A surface rich in both arginine and aromatic side chains poses a problem of matching: a binder must offer polar partners to the charged groups and nonpolar cover to the rings, all within a small area. The site considered here was such a surface, on a DUF2924 domain-containing protein from the Telluria group.

Target sequence: MTYTALQAIHLPYEIYLDLELHLLESRPDIRPDAFIQELVQHWLTLDKQRHAIRKQGQTQRGFQWKNVFLPDGTRLRTSYQHKVEFATVTGEQIVSDDGTMLTPSQFANRHTGVRNAWRFVWLRLPAAEYWIRADQYRSRLEGEPQQGIKTI

Starting binder: SVAEEFAAGFHFKSEEEVVDRAKAIEQYVKENISDLRDAIAFMRRMGELAVERGIESPNKPLMNDRYMALIDILIEIEEALEAEEAANQ

Predicted starting complex, target first:
């Protein structure tokens, strides 16, 4: 039995046109509607997996940084030219100590040009007594093969 | 090695000492390592040693904070060298 029930979704024309033109150049064998369906299905699969992980954590609030979940109360630290700044995951947002809501990239780059937040943001999870660099924390969670814990 | 000799001095009583040590490392690289790829590798090695020494003292948060400051500076130097290498190709 085919599932032919359809739901209209309104996109700004400029977004749709940009997608259509890009697909004609990069993936000319896929139509915009098929691509959008594939994209949404893929995102739903990933988001359901993340949601199931949060449910195992007893519906813990926090900030989702790509594939890395930062629980509510996680402290963030960055420094540039001897200016150290802090932020805290408050609910589902990152809030600087001055009250500004920021993404990790914005936090790492408030006073500098462009640097990789994963290399320049340090994390301290709730109840932890130590800081870990964000890229090292991500690697530990993804199970990236490293021979033991040679470096921290 | 020279990297391990620098790392032996990773005991900081002030933020000024952190900056001075990072500057000494940067100056050593500028004066003694002409190949940019070797300079980048040296800076990466220095960052790895700083992480190793800082994490092995988790019960001393003040020292850990100064290791974080050191590591941030070392990575800034490494990335500057990487940018120079990319511009020179």

The binder was a helical miniprotein of 89 residues. Its fourth helix lay across the target's strand residues R77, S79 and W122 and helical residues R119 and F120. Every structure and effect described here was computed rather than measured. Each design was made from the current lead, the best binder up to that point, and compared with it.

## Design 1: D72E

In the presence of D72E, predicted binding appeared diminished. Binder D72 had formed a salt bridge with target R77 and hydrogen bonds with S79 and W122. The variant could not be placed reliably on the target. Glutamate keeps the charge but adds a methylene group, which may have carried the carboxylate beyond these partners.

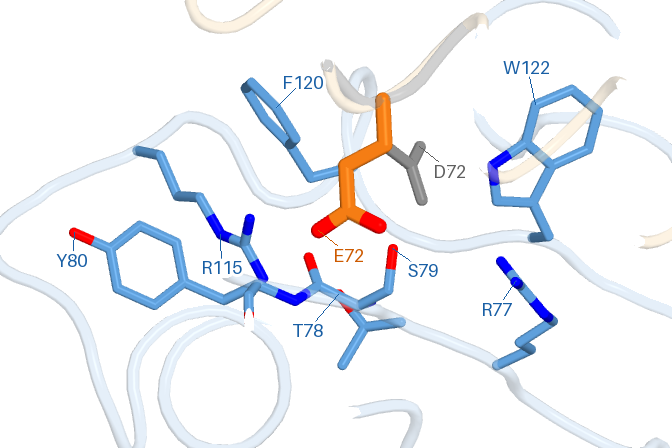
D72E near target R77, S79 and W122, with the old side chain gray, the new one orange and the target's residues blue. Throughout, dashed lines are the polar contacts of just the one model drawn; only those that persist from model to model count as bonds in the text.

## Design 2: G54A, D65Y and I75V

Following G54A, D65Y and I75V, the binder was expected to bind less tightly. Its G54 had made no lasting contact, D65 had grazed target R77, and I75 had rested against target F120 and R133. The variant's position was uncertain. Losing an acid near an arginine was one possible cause, but the replacements could not be judged separately.

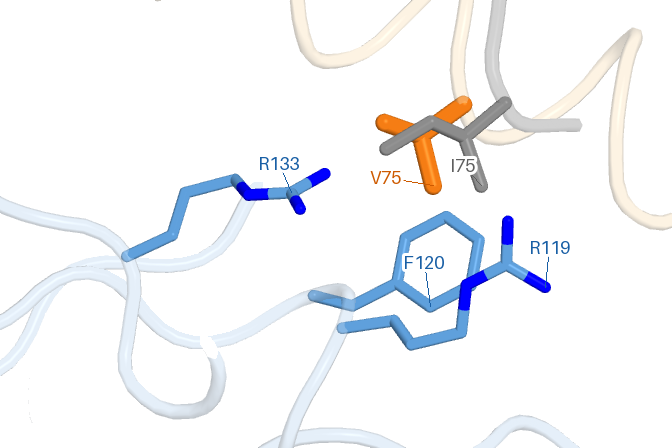
I75V beside target R119, F120 and R133.

## Design 3: M68R

The binder bearing M68R was predicted to engage the target less tightly than the current lead, the starting binder. Its flexible, nonpolar M68 had nestled against target R77, W122 and W131. No dependable complex emerged with arginine, whose positive charge was probably unwelcome beside R77.

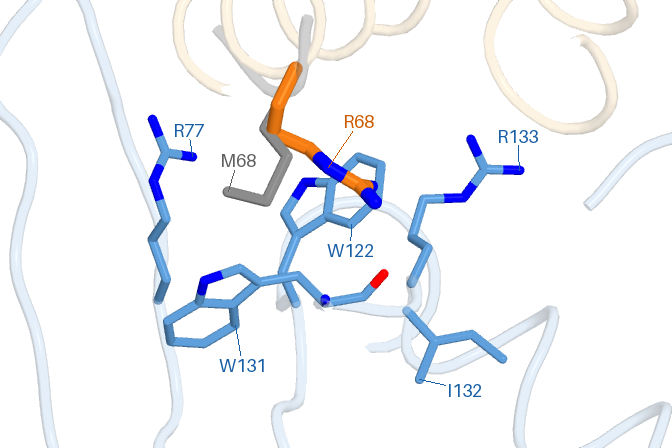
M68R among target R77, W122, W131 and R133.

## Design 4: R44K and N64Q

For R44K with N64Q, the computed verdict was a gain. Neither original residue had held a steady contact. The binder now shifted, bringing Q64 lightly against the target's E129, Y130 and W131 loop. Binder E48 gained a salt bridge with target R133 and a contact with Q136, and binder V51 met target W122.

These contacts perhaps outweighed the new proximity of binder K44 to the like charges of target R119 and R133. Neither replacement could be credited alone, and both entered the current lead.

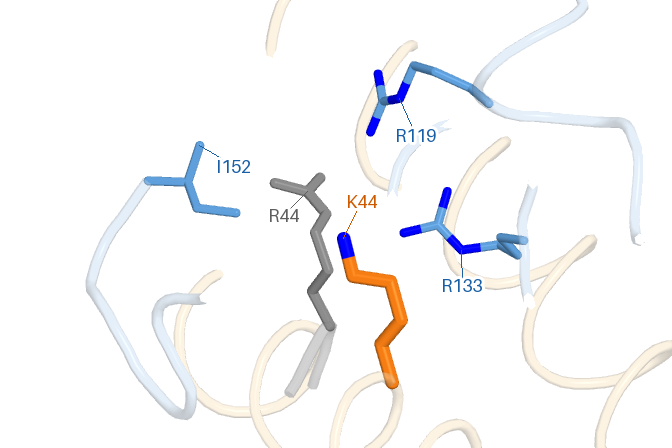
R44K near target R119 and R133.

## Design 5: D65E

Following D65E, modelled binding was enhanced. In the shifted complex, binder D65 already formed a salt bridge with target R77. Glutamate preserved it and also reached target V84. The extra methylene, unfavorable at position 72, here seemed to add nonpolar contact without sacrificing the charge pair. E65 was carried forward.

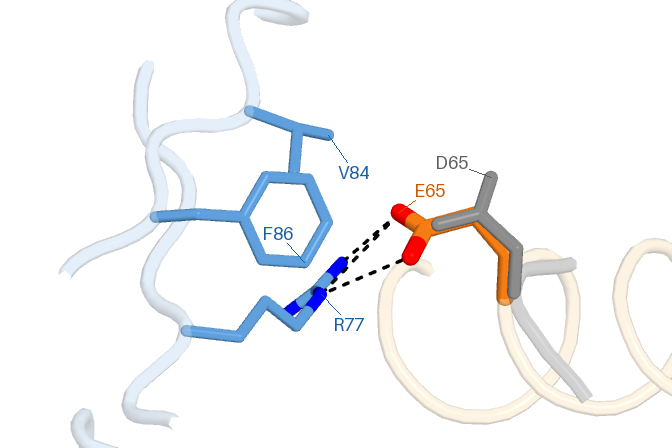
D65E beside target R77, V84 and F86.

## Design 6: E48K and I71L

E48K with I71L gave what was likely a far poorer binder than the current lead. Binder E48 had paired with target R133 and hydrogen-bonded to Q136, while binder I71 had leaned on target W122. The variant found no well-defined position. Turning an attraction to R133 into a repulsion was a plausible cause, although leucine's different branching may also have mattered.

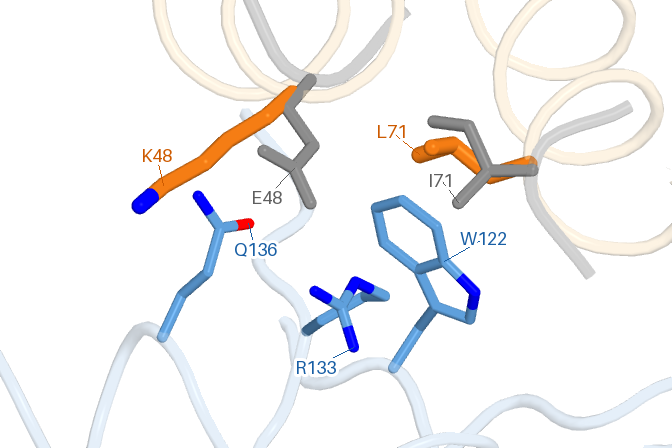
E48K and I71L near target W122, R133 and Q136.

## Design 7: Q64E and E76N

With Q64E and E76N present, predicted binding appeared greatly diminished, and the binder's placement became unreliable. Its Q64 had brushed target E129 and W131, and its E76 had bridged to target R115 while lying against F120. The pair of replacements thus put an acid near an acid and removed one from an arginine. Either could have been costly.

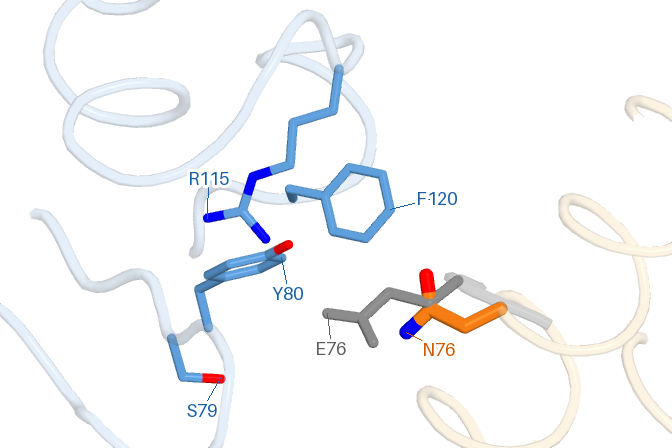
E76N near target R115 and F120.

## Design 8: V51A

After V51A, the binder was expected to bind far less tightly. V51, on its third helix, had contacted target W122 and W131. Alanine yielded no trustworthy complex, suggesting that this arrangement needed valine's methyl groups to fill the space beside the indole rings.

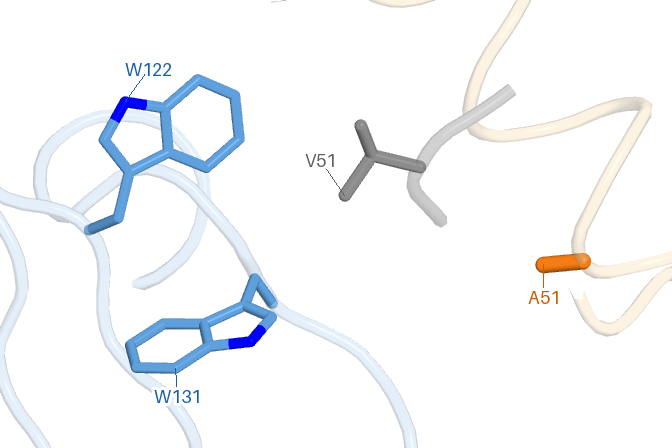
V51A beside target W122 and W131.

## Design 9: E48D, E78R and E79R

The binder carrying E48D, E78R and E79R engaged the target far less tightly than the current lead, according to the prediction. Binder E48 had paired with target R133. Binder E78 and E79 had both paired with target R119, and E79 had also touched F120. The variant could not be positioned with confidence. Setting arginines against R119 probably caused repulsion, though shortening the acid at 48 may have contributed.

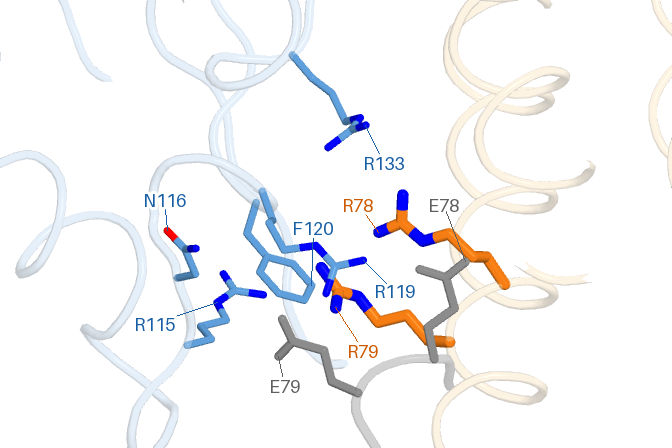
E78R and E79R near target R115, R119 and F120.

## Design 10: P61E, I71T and A80K

P61E, I71T and A80K together were judged a predicted gain. Binder positions 61 and 80 made no persistent target contact before or after, and threonine at 71 kept isoleucine's contact with target W122. Elsewhere, binder Q64 gained a hydrogen bond to the backbone of target E129.

Removing a proline might have let the fourth helix settle differently, but the contacts did not reveal which replacement helped. All three passed into the current lead.

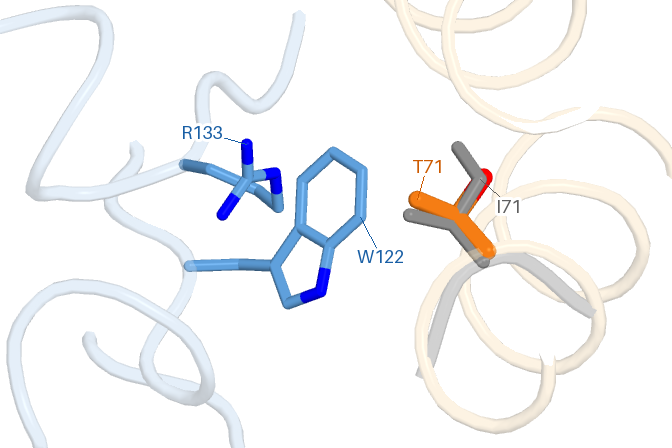
I71T beside target W122 and R133.

## Design 11: I75T, E78K and E79K

Following I75T, E78K and E79K, computed binding was sharply reduced, with no credible placement on the target. Binder I75 had lain against target R119, F120 and R133, and both glutamates had formed salt bridges with R119. As in design 9, positive residues had displaced those acids. This pointed toward charge reversal as the cause, although it was never tested alone.

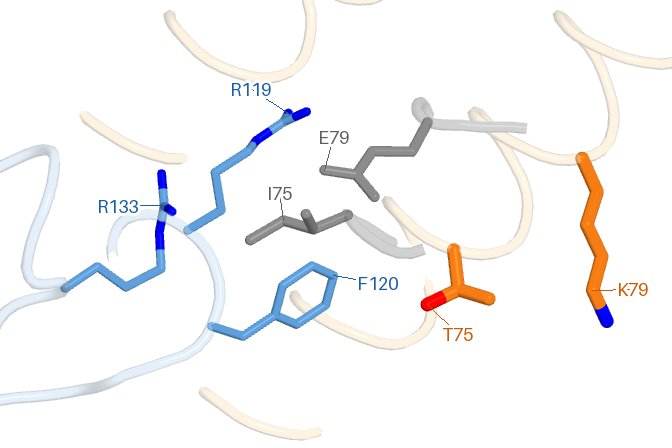
I75T and E79K near target R119, F120 and R133.

## Design 12: K44W

K44W produced a likely poorer binder than the current lead. Binder K44 had sat near the positive charges of target R119 and R133. Tryptophan instead spread over target R133, D135, Q136, S139 and Q146, with a backbone hydrogen bond involving Q136.

The binder moved, however. Its Y67 and D72 came against target W122 and its V51 against Y130, but V51 left W122, and E48 lost its salt bridge with target R133 and its contact with Q136. The large ring apparently disturbed more than it added.

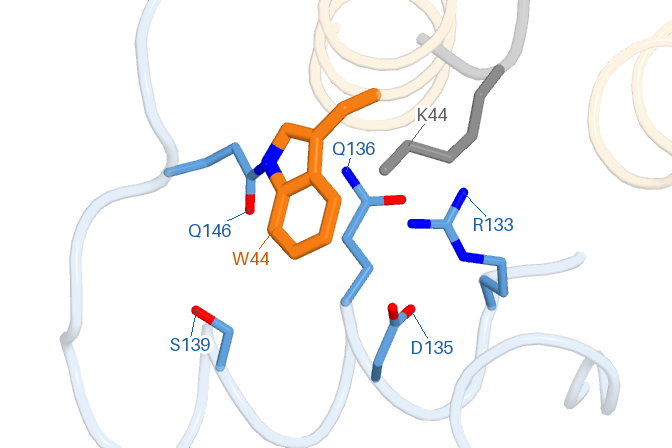
K44W beside target R133, D135, Q136, S139 and Q146.

## Design 13: E65F

In the presence of E65F, modelled binding appeared much weaker. Binder E65 had paired with target R77 and touched V84. Phenylalanine lay against target R77 and F86 but could form no salt bridge. Binder K60 and Q64 also lost their respective salt bridge and hydrogen bond to target E129. Together with designs 2 and 5, this suggested that position 65 was better served by an acid than by a ring.

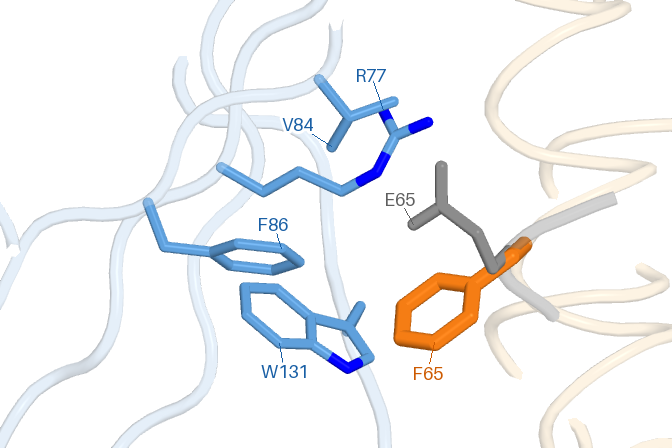
E65F among target R77, V84, F86 and W131.

## Design 14: I75A

Following I75A, the binder was expected to bind far more tightly. Its I75 had contacted target R119, F120 and R133, whereas alanine touched only F120. The binder shifted, so that its K23 and E26 reached target H82 and its Q64 met target Y130. Binder K44 moved away from the like charges of target R119 and R133, at the cost of the salt bridge between binder E48 and R133.

A branched side chain at 75 may have obstructed this seating. Valine and threonine, tried only alongside other replacements, both retain a branch. A75 joined the current lead.

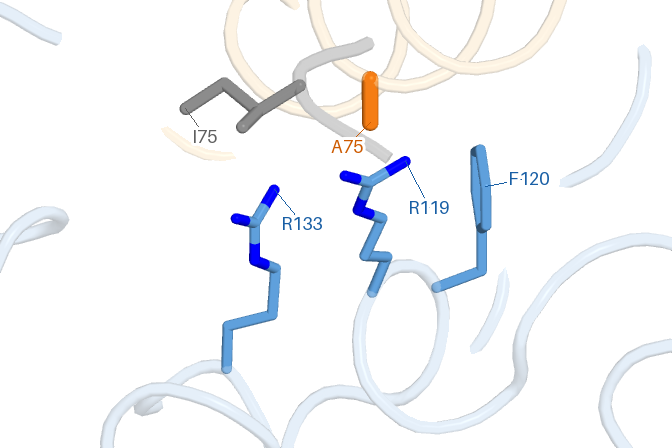
I75A beside target R119, F120 and R133.

## Design 15: A3P and E31D

The binder bearing A3P and E31D was predicted to engage the target far less tightly than the current lead. Neither position, in the first and second helices respectively, held a steady target contact before or after. The binder nevertheless shifted, its Q64 gaining contact with target W131 and its I73 losing target H82. These changes hardly explained so large a loss. Proline and aspartate both suit helices less well than the residues they replaced, so an effect on the fold was possible.

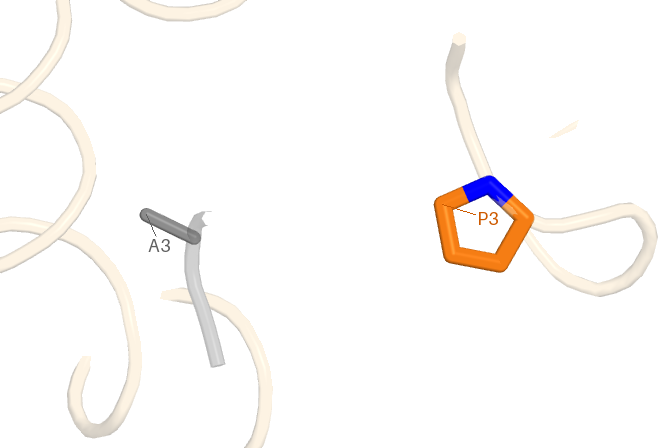
A3P in the binder, with no target residue close enough to be drawn.

## The resulting binder

The best binder was design 14, carrying R44K, P61E, N64Q, D65E, I71T, I75A and A80K. It had a confidently modelled interface and was predicted to bind far better than the starting binder.

Final sequence: SVAEEFAAGFHFKSEEEVVDRAKAIEQYVKENISDLRDAIAFMKRMGELAVERGIESPNKELMQERYMALTDILAEIEEKLEAEEAANQ

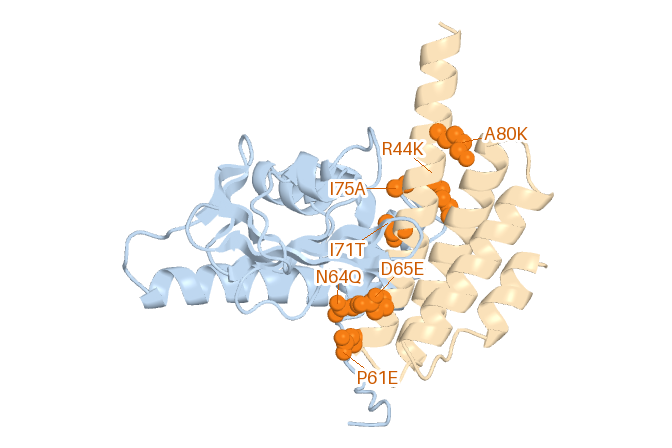
The final complex, with the target pale blue, the binder pale orange and the side chains that differ from the start as orange spheres.

The predictions favored acids facing the target's arginines, with the fourth helix carrying most of the interface. Target R77 was best met by a short aspartate at binder position 72 and a longer glutamate at 65, while target R119 paired with binder E79 and E82. Around target W122 and W131, uncharged side chains were favored: binder M68 against both rings, and Y67 and T71 against W122. V51 had also mattered in an earlier arrangement. Opposite target F120, the preference was for a small alanine at 75, flanked by E76 and E79. At the edges, binder K60 and Q64 held the target's E129 loop, and binder K23, E26 and I73 met target H82.

The predictions disfavored positive charge at 68, a longer acid at 72, alanine at 51 and aromatic rings at 44 or 65. Less certainly, because the replacements came in groups, they also argued against positive charge at 48, 78 or 79 and against helix-weakening residues away from the interface.